Student: The target is an EthD domain-containing protein: MSSEPKYTMLLFFKRNPSLSPSEFKAYYEANHVPLVLEVAKEAKGLITYTRRYLDHAASDPSLGNPFTVFGDSPPATVPYDMVNEVTFATRADAVEFSRIMYKVEENRARVLDDENKLFVEDQMRGMIVETITS

The starting minibinder is: MEDMTKEESFEFFEKNKDIFNPEDRRFILKMRLLFQLLGLENDEEFVEFFKKQFNKALKRALKK

Modelled complex:
């Protein structure tokens, strides 16, 4: 256990345009987060569940909040509204969490119902990362 | 259709997305993501679960 690296995923989501940013955040925090934490009580091994709501209108509205890269490339609009970071103690813990979330019919129905309200279909992306903090 | 592998099922889905209802599409897309992120290709139980659910989704889609 202690010698195995933690298993960290970044998950990227596009907000359903029928929801304002504040409505999206309110629904996610009030409905979806409790479901994830409920499964996490049974599955074990979830360490952190960080929600990052991208602020496209940033603190300076006159400048916006562009997705800027260094170099000659022009700024681009980020095609996502949310980037979550989810860390498990091991890969096996992440697999077990996913099994309980998606193989248990009640949980699966609730997750898909939430996602239908929250997200644009077929815009979800994910990648494995290593997070190092100072 | 019968005995499609997980890979054949995803290939069929990619070529025929529009025949599936929205809920079934969300499930299949989520499973593809999870298989990739969690490396589930050798998890027999999860693979069989996906195949069963895909077959149900395909039957619904083919009923029109």
């Amino acid at each position: 256990m202690s010698s195995e690296p933690k298993y960290t995923m970044l998950l990227f989501f596009k907000r359903n345009p029928s929801l304002s940013p504040s409505e999206f955040k309110a629904y996610y925090e009030a409905n979806h987060v409790p479901l994830v934490l409920e499964v996490a009580k049974e599955a074990k091994g979830l360490i952190t569940y960080t929600r990052r709501y991208l602020d496209h209108a940033a603190s300076d509205p006159s400048l916006g909040n562009p997705f800027t890269v260094f170099g000659d490339s022009p700024p681009a609009t980020v095609p996502y509204d949310m980037v979550n970071e989810v860390t498990f103690a091991t890969r096996a813990d992440a697999v077990e969490f996913s099994r309980i979330m998606y193989k248990v019919e009640e949980n699966r129905a609730r997750v898909l119902d939430d996602e239908n309200k929250l997200f644009v279909e077929d815009q979800m992306r994910g990648m494995i990362v290593e997070t190092i903090t100072s | 259709m019968e005995d499609m592998t997980k890979e054949e099922s995803f290939e069929f889905f990619e070529k025929n997305k529009d025949i599936f209802n929205p809920e079934d599409r969300r499930f299949i897309l989520k499973m593809r993501l999870l298989f990739q992120l969690l490396g589930l290709e050798n998890d027999e139980e999860f693979v069989e679960f996906f195949k069963k659910q895909f077959n149900k989704a395909l039957k619904r889609a083919l009923k029109k």

Tutor: All structures and binding effects here are predictions, not experimental findings.

Student: The first design is R25→N + L37→V, in the binder's second helix. R25 forms a salt bridge with target E121. L37 rests against target M9, G126, M127 and I128, and its backbone hydrogen-bonds to Y7. Which binds more tightly, this design or the starting one?

Tutor: The starting one, by a large predicted margin, so it remains the parent sequence. N25 has no lasting contact, and V37 keeps the leucine's packing partners but loses the Y7 bond. Removing a charge pair and shortening a hydrophobic side chain may both contribute.

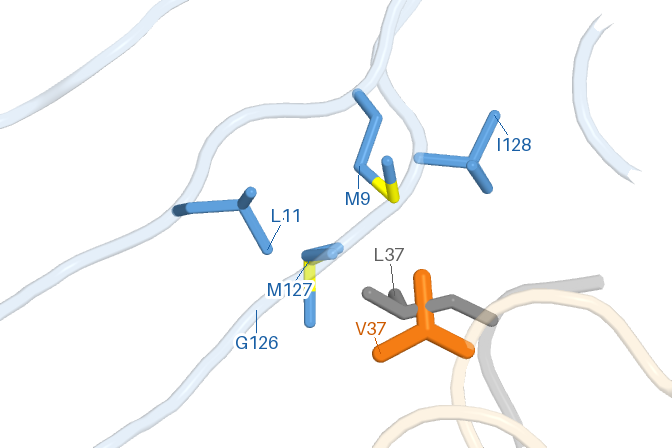
L37→V near target M9, M127 and I128, with the old side chain gray, the new one orange and target residues blue. In every panel, a dashed line is a polar contact in that particular model; some don't hold up in repeat predictions, and the text doesn't count them.

Student: In E23→Q + R26→M, E23 only grazes target L112, while R26 hydrogen-bonds to target N116 and the backbones of E115 and F119. Would this design be preferred?

Tutor: Yes, it is predicted to bind better and becomes the parent sequence. Q23 lies against target L112 and hydrogen-bonds to the A109 backbone. M26 nestles among target L112, E115, N116, E121 and M124. The added nonpolar contact may outweigh the arginine's hydrogen bonds and the salt bridges that binder K17 and R32 lose with target D122, though neither substitution can take sole credit.

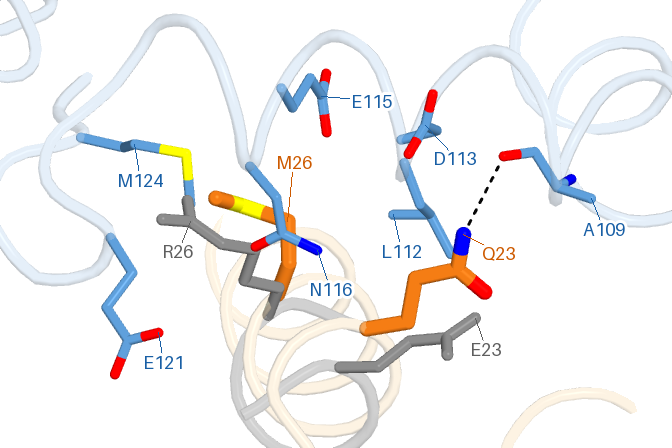
E23→Q + R26→M near target A109, L112, E115, N116 and M124.

Student: Binder P22, early in the same helix, just brushes target N116 and E121. How is binding affected by P22→A?

Tutor: It isn't, really, in the predictions, so the parent sequence stays. The A22 backbone hydrogen-bonds to target N116, but this peripheral contact seems to add little.

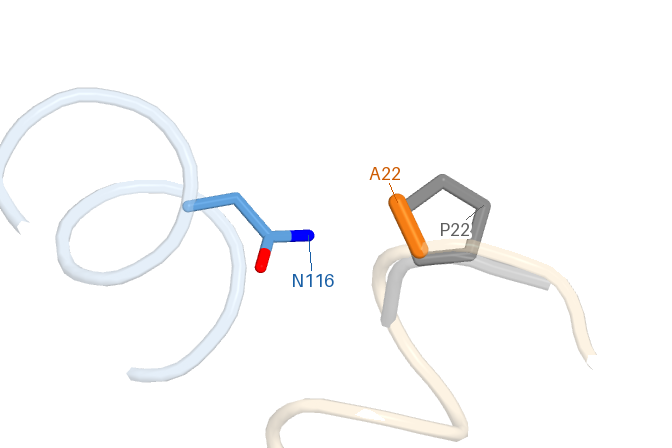
P22→A beside target N116.

Student: Binder K30 forms a salt bridge with target E115, hydrogen-bonds to Y102 and touches M124. F46, in the binder's third helix, meets target S98 and R99. Does K30→R + F46→L hold on more tightly?

Tutor: Seemingly not; its modelled grip stays similar, and neither substitution is kept. R30 retains the salt bridge without the Y102 hydrogen bond, while L46 shifts to target K103. Preserving the positive charge at one position and hydrophobicity at the other may explain the tolerance.

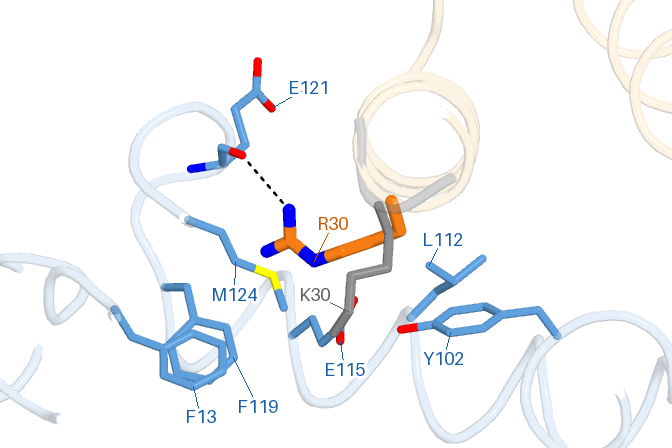
K30→R near target Y102, E115 and M124.

Student: Binder M31 touches target Y102. Binder L38, ending the second helix, contacts target Y7, A94 and V95, with a backbone hydrogen bond to R91. Which binds more tightly, M31→F + L38→Y or the parent sequence?

Tutor: Neither; they look equivalent in the predictions, and the parent stays. F31 still meets target Y102. Y38 adds contact with target M9 and a hydrogen bond to S98, but binder L37 and G39 lose backbone bonds to the target. Gains and losses plausibly cancel.

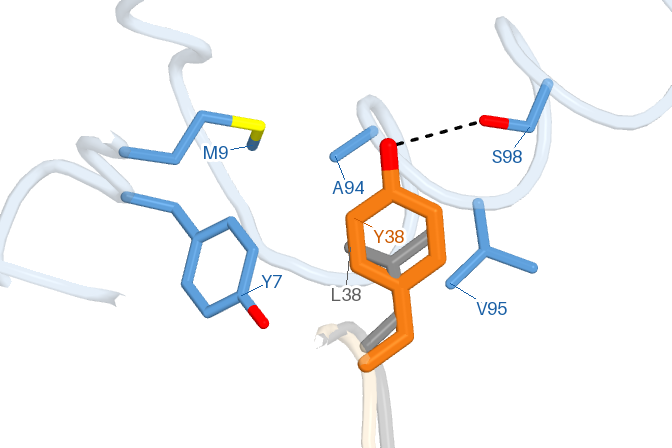
L38→Y among target Y7, M9, A94, V95 and S98.

Student: Q53, in the binder's third helix, scarcely reaches target R108. Would Q53→D be preferred?

Tutor: No; neither version is predicted to bind better, so Q53 stays. D53 forms a salt bridge with R108, while binder L37 loses its bond to target Y7. A charge pair at the edge may barely repay the cost of displacing water.

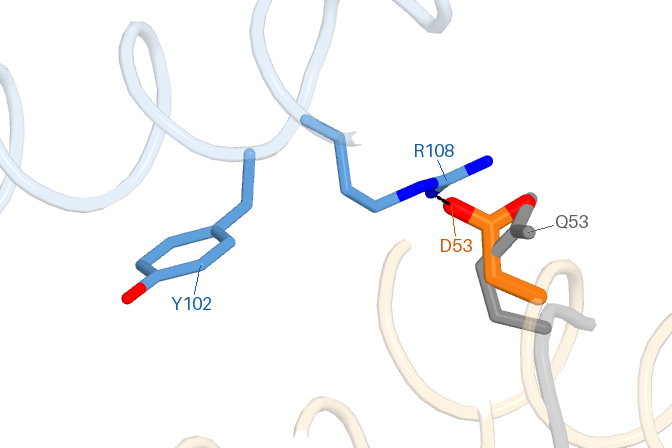
Q53→D near target Y102 and R108.

Student: Binder M26 sits among target L112, E115, N116, E121 and M124, and third-helix F49 leans on target Y102 and K103. How is binding affected by M26→D + F49→Y?

Tutor: Negatively, with a large predicted loss. D26 gives up the methionine's contacts and puts a negative charge near target E115. Y49 keeps contact with target K103 and hydrogen-bonds to the Y102 backbone. Repulsion and lost packing at position 26 are the likelier cause, though that substitution isn't isolated.

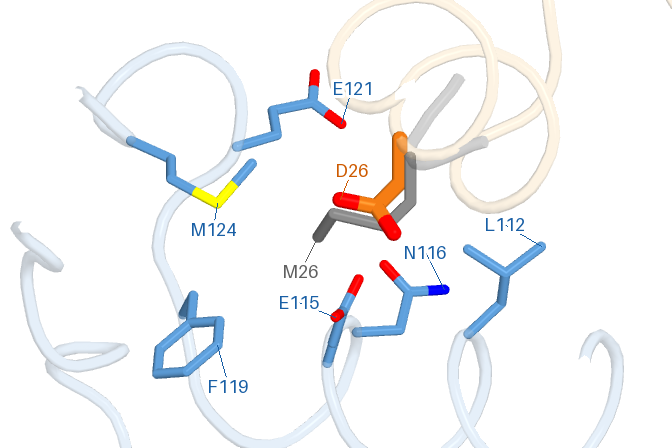
M26→D near target L112, E115, E121 and M124.

Student: R25→N + F49→D replaces the arginine paired with target E121 and the ring against target Y102 and K103. Does it hold on more tightly?

Tutor: Seemingly not; its computed grip loosens. N25 hardly reaches E121, and D49 touches K103 without forming a salt bridge. New salt bridges elsewhere apparently cannot make up for the missing arginine and ring.

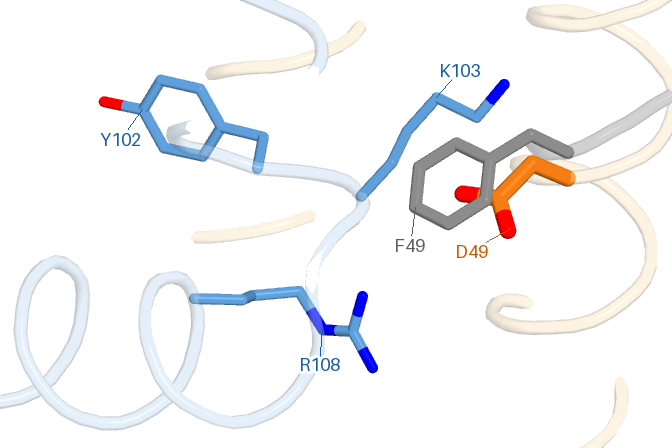
F49→D near target Y102, K103 and R108.

Student: Binder L37 lies across the target's strands at M9, G126, M127 and I128. Compare L37→G with the parent sequence: which binds more tightly?

Tutor: The parent sequence is predicted to. G37 keeps the backbone bond to target Y7 but loses all that packing. This lone substitution suggests that covering the hydrophobic patch matters, although glycine may also destabilize the helix.

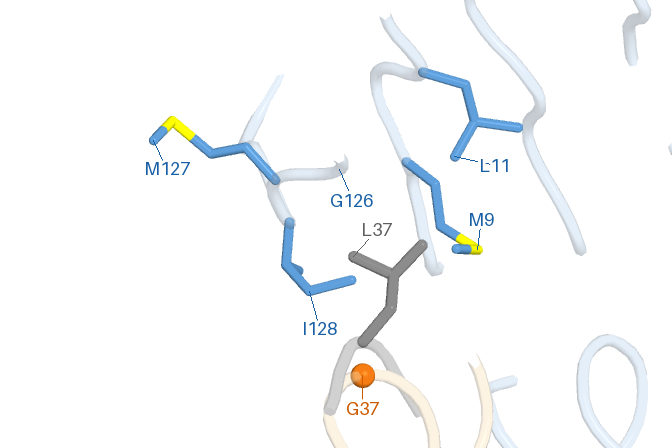
L37→G near target M9, G126, M127 and I128.

Student: L38→S + F49→Y changes the leucine against target Y7, A94 and V95, and the ring beside target Y102 and K103. Would it be preferred?

Tutor: No, the parent sequence is expected to bind better. S38 only skims Y7, and the backbone bonds from binder positions 38 and 39 to target R91 disappear. Y49 adds hydrogen bonds to target Y102 and R108, so the small, polar serine is the more likely liability.

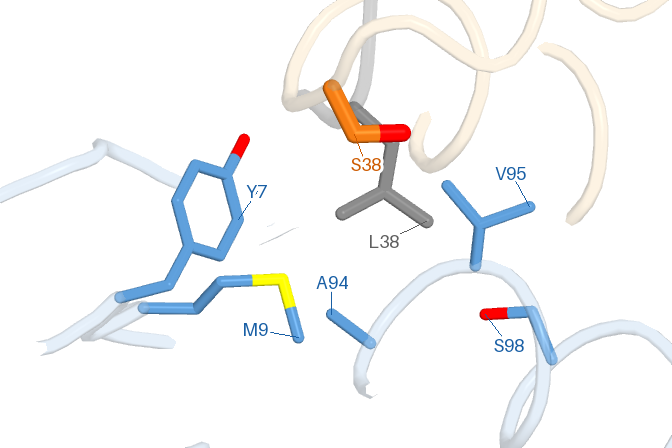
L38→S near target Y7, A94 and V95.

Student: Binder M26 occupies the site around target L112 and M124, and L38 the one at target Y7, A94 and V95. How is binding affected by M26→Y + L38→W?

Tutor: Predicted binding falls sharply. Y26 reaches target F119 and hydrogen-bonds to E115, while W38 reaches target M9, F88 and S98. These contacts don't explain the loss, though the bulky rings might strain the fit.

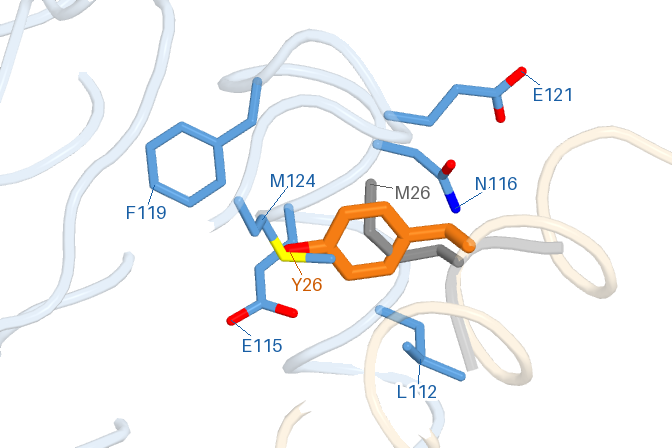
M26→Y among target L112, E115, F119 and M124.

Student: L40, in a binder loop, touches target V95, and F49 meets target Y102 and K103. Does L40→W + F49→R hold on more tightly?

Tutor: Seemingly not; the modelled hold weakens. W40 adds contact with target S98, but R49 brings a positive charge close to target R99 and K103. Repulsion is a reasonable explanation, though the tryptophan may contribute.

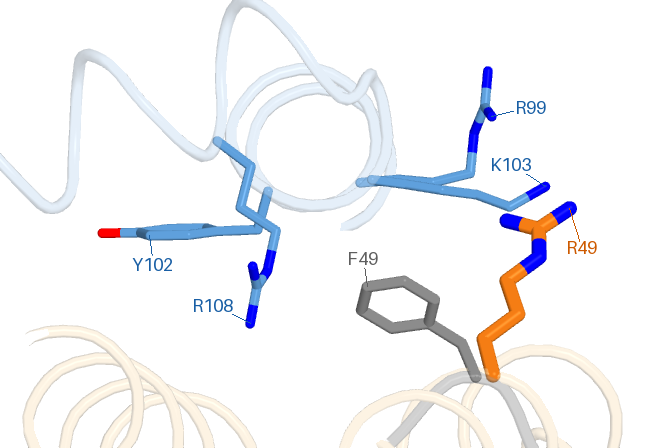
F49→R near target R99, Y102, K103 and R108.

Student: R25→Q + L38→Q replaces the partner of target E121 and the leucine beside target Y7, A94 and V95. Which binds more tightly, this or the parent sequence?

Tutor: The parent, according to the predictions. Q25 makes no stable contact. Q38 hydrogen-bonds to target S98 and still touches V95, but leaves Y7 and A94. A neutral amide probably replaces neither a charge nor a hydrophobic surface well.

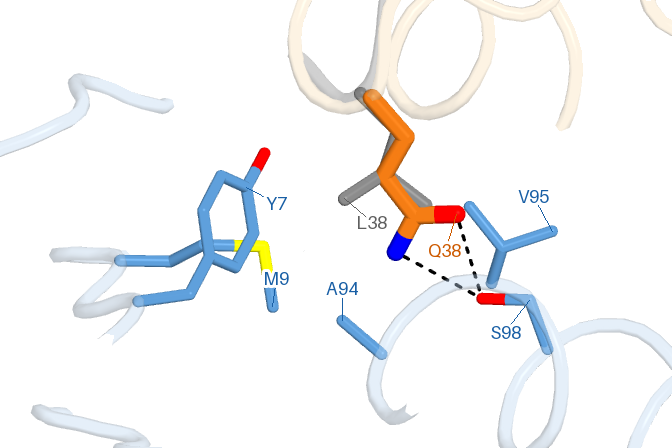
L38→Q near target Y7, A94, V95 and S98.

Student: Binder F46 rests on a target helix at S98 and R99. Would F46→W be preferred?

Tutor: Yes, it is predicted to bind better and joins the parent sequence. W46 keeps those partners and extends to target V95 and K103, although binder F49 loses contact with target Y102. The larger ring likely covers more of the helix, including the nonpolar stems of its arginine and lysine.

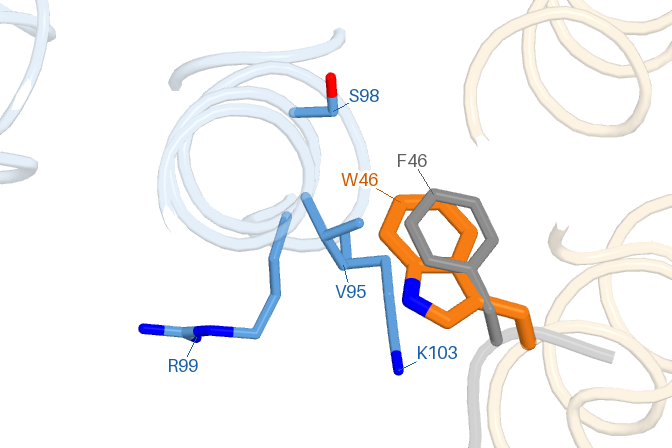
F46→W against target V95, S98, R99 and K103.

Student: Binder F49 now lies against target K103 and R108. How is binding affected by F49→R alone?

Tutor: Negatively, in the predictions. R49 keeps only the K103 contact. An aromatic ring probably suits these positively charged neighbors better than another positive charge does.

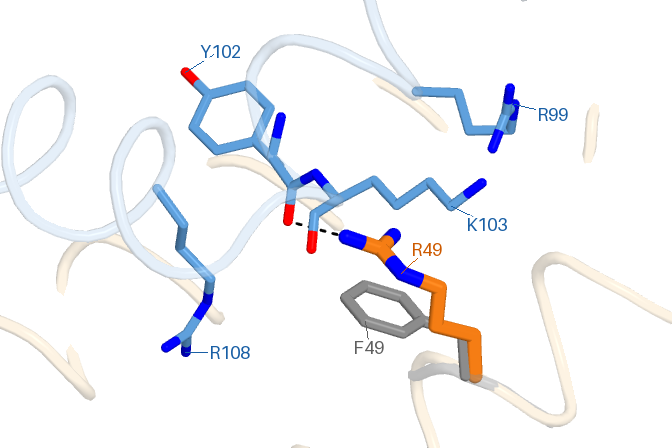
F49→R beside target R99, K103 and R108.

Student: Binder W46 spans target V95, S98, R99 and K103. Does W46→E hold on more tightly?

Tutor: Seemingly not; its predicted grip loosens. E46 forms salt bridges with target R99 and K103, which also pair with binder D43 and E45, respectively. Even so, broad ring contact appears to be worth more here than complementary charge.

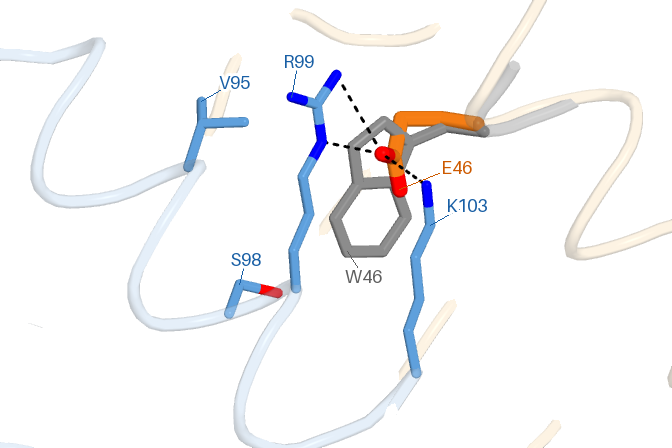
W46→E near target V95, S98, R99 and K103.

Student: Which design is best overall?

Tutor: E23→Q + R26→M + F46→W is predicted to bind far better than the start, with a confidently modelled interface: MEDMTKEESFEFFEKNKDIFNPQDRMFILKMRLLFQLLGLENDEEWVEFFKKQFNKALKRALKK

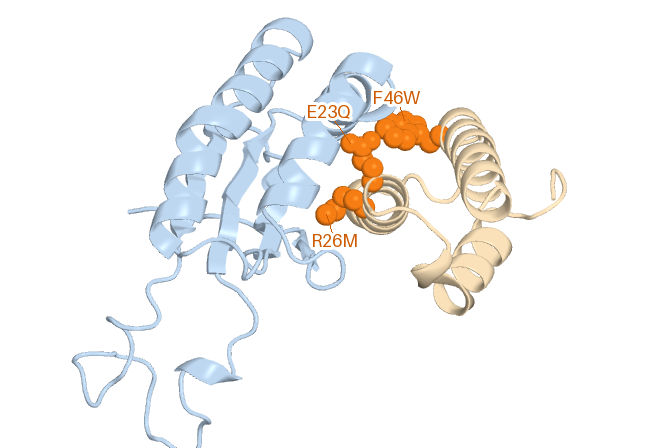
The final complex, with the target pale blue, the binder pale orange and side chains that differ from the start as orange spheres.

Student: What does this target want from a binder?

Tutor: The predictions favor well-fitted hydrophobic contact from the binder's second and third helices. That means methionine at 26 against target L112 and M124, accompanied by glutamine at 23; leucine at 37 over the target's strands; and leucine at 38 beside target A94 and V95, where tyrosine also seems tolerated. They favor tryptophan at 46 along target V95 to K103, with phenylalanine nearby at 49. Positive residues at 25 and 30 complement target E121 and E115, although the evidence for positions 23, 25, 26, 30 and 38 comes only from paired substitutions.

The predictions disfavor glycine at 37, glutamate at 46 and arginine at 49. Paired substitutions also caution against losing the charge at 25, aspartate at 26 or 49, serine or glutamine at 38, and bulky rings at 26 and 38 together. Extra hydrogen bonds or salt bridges are not expected to help much here when they come at the expense of packing.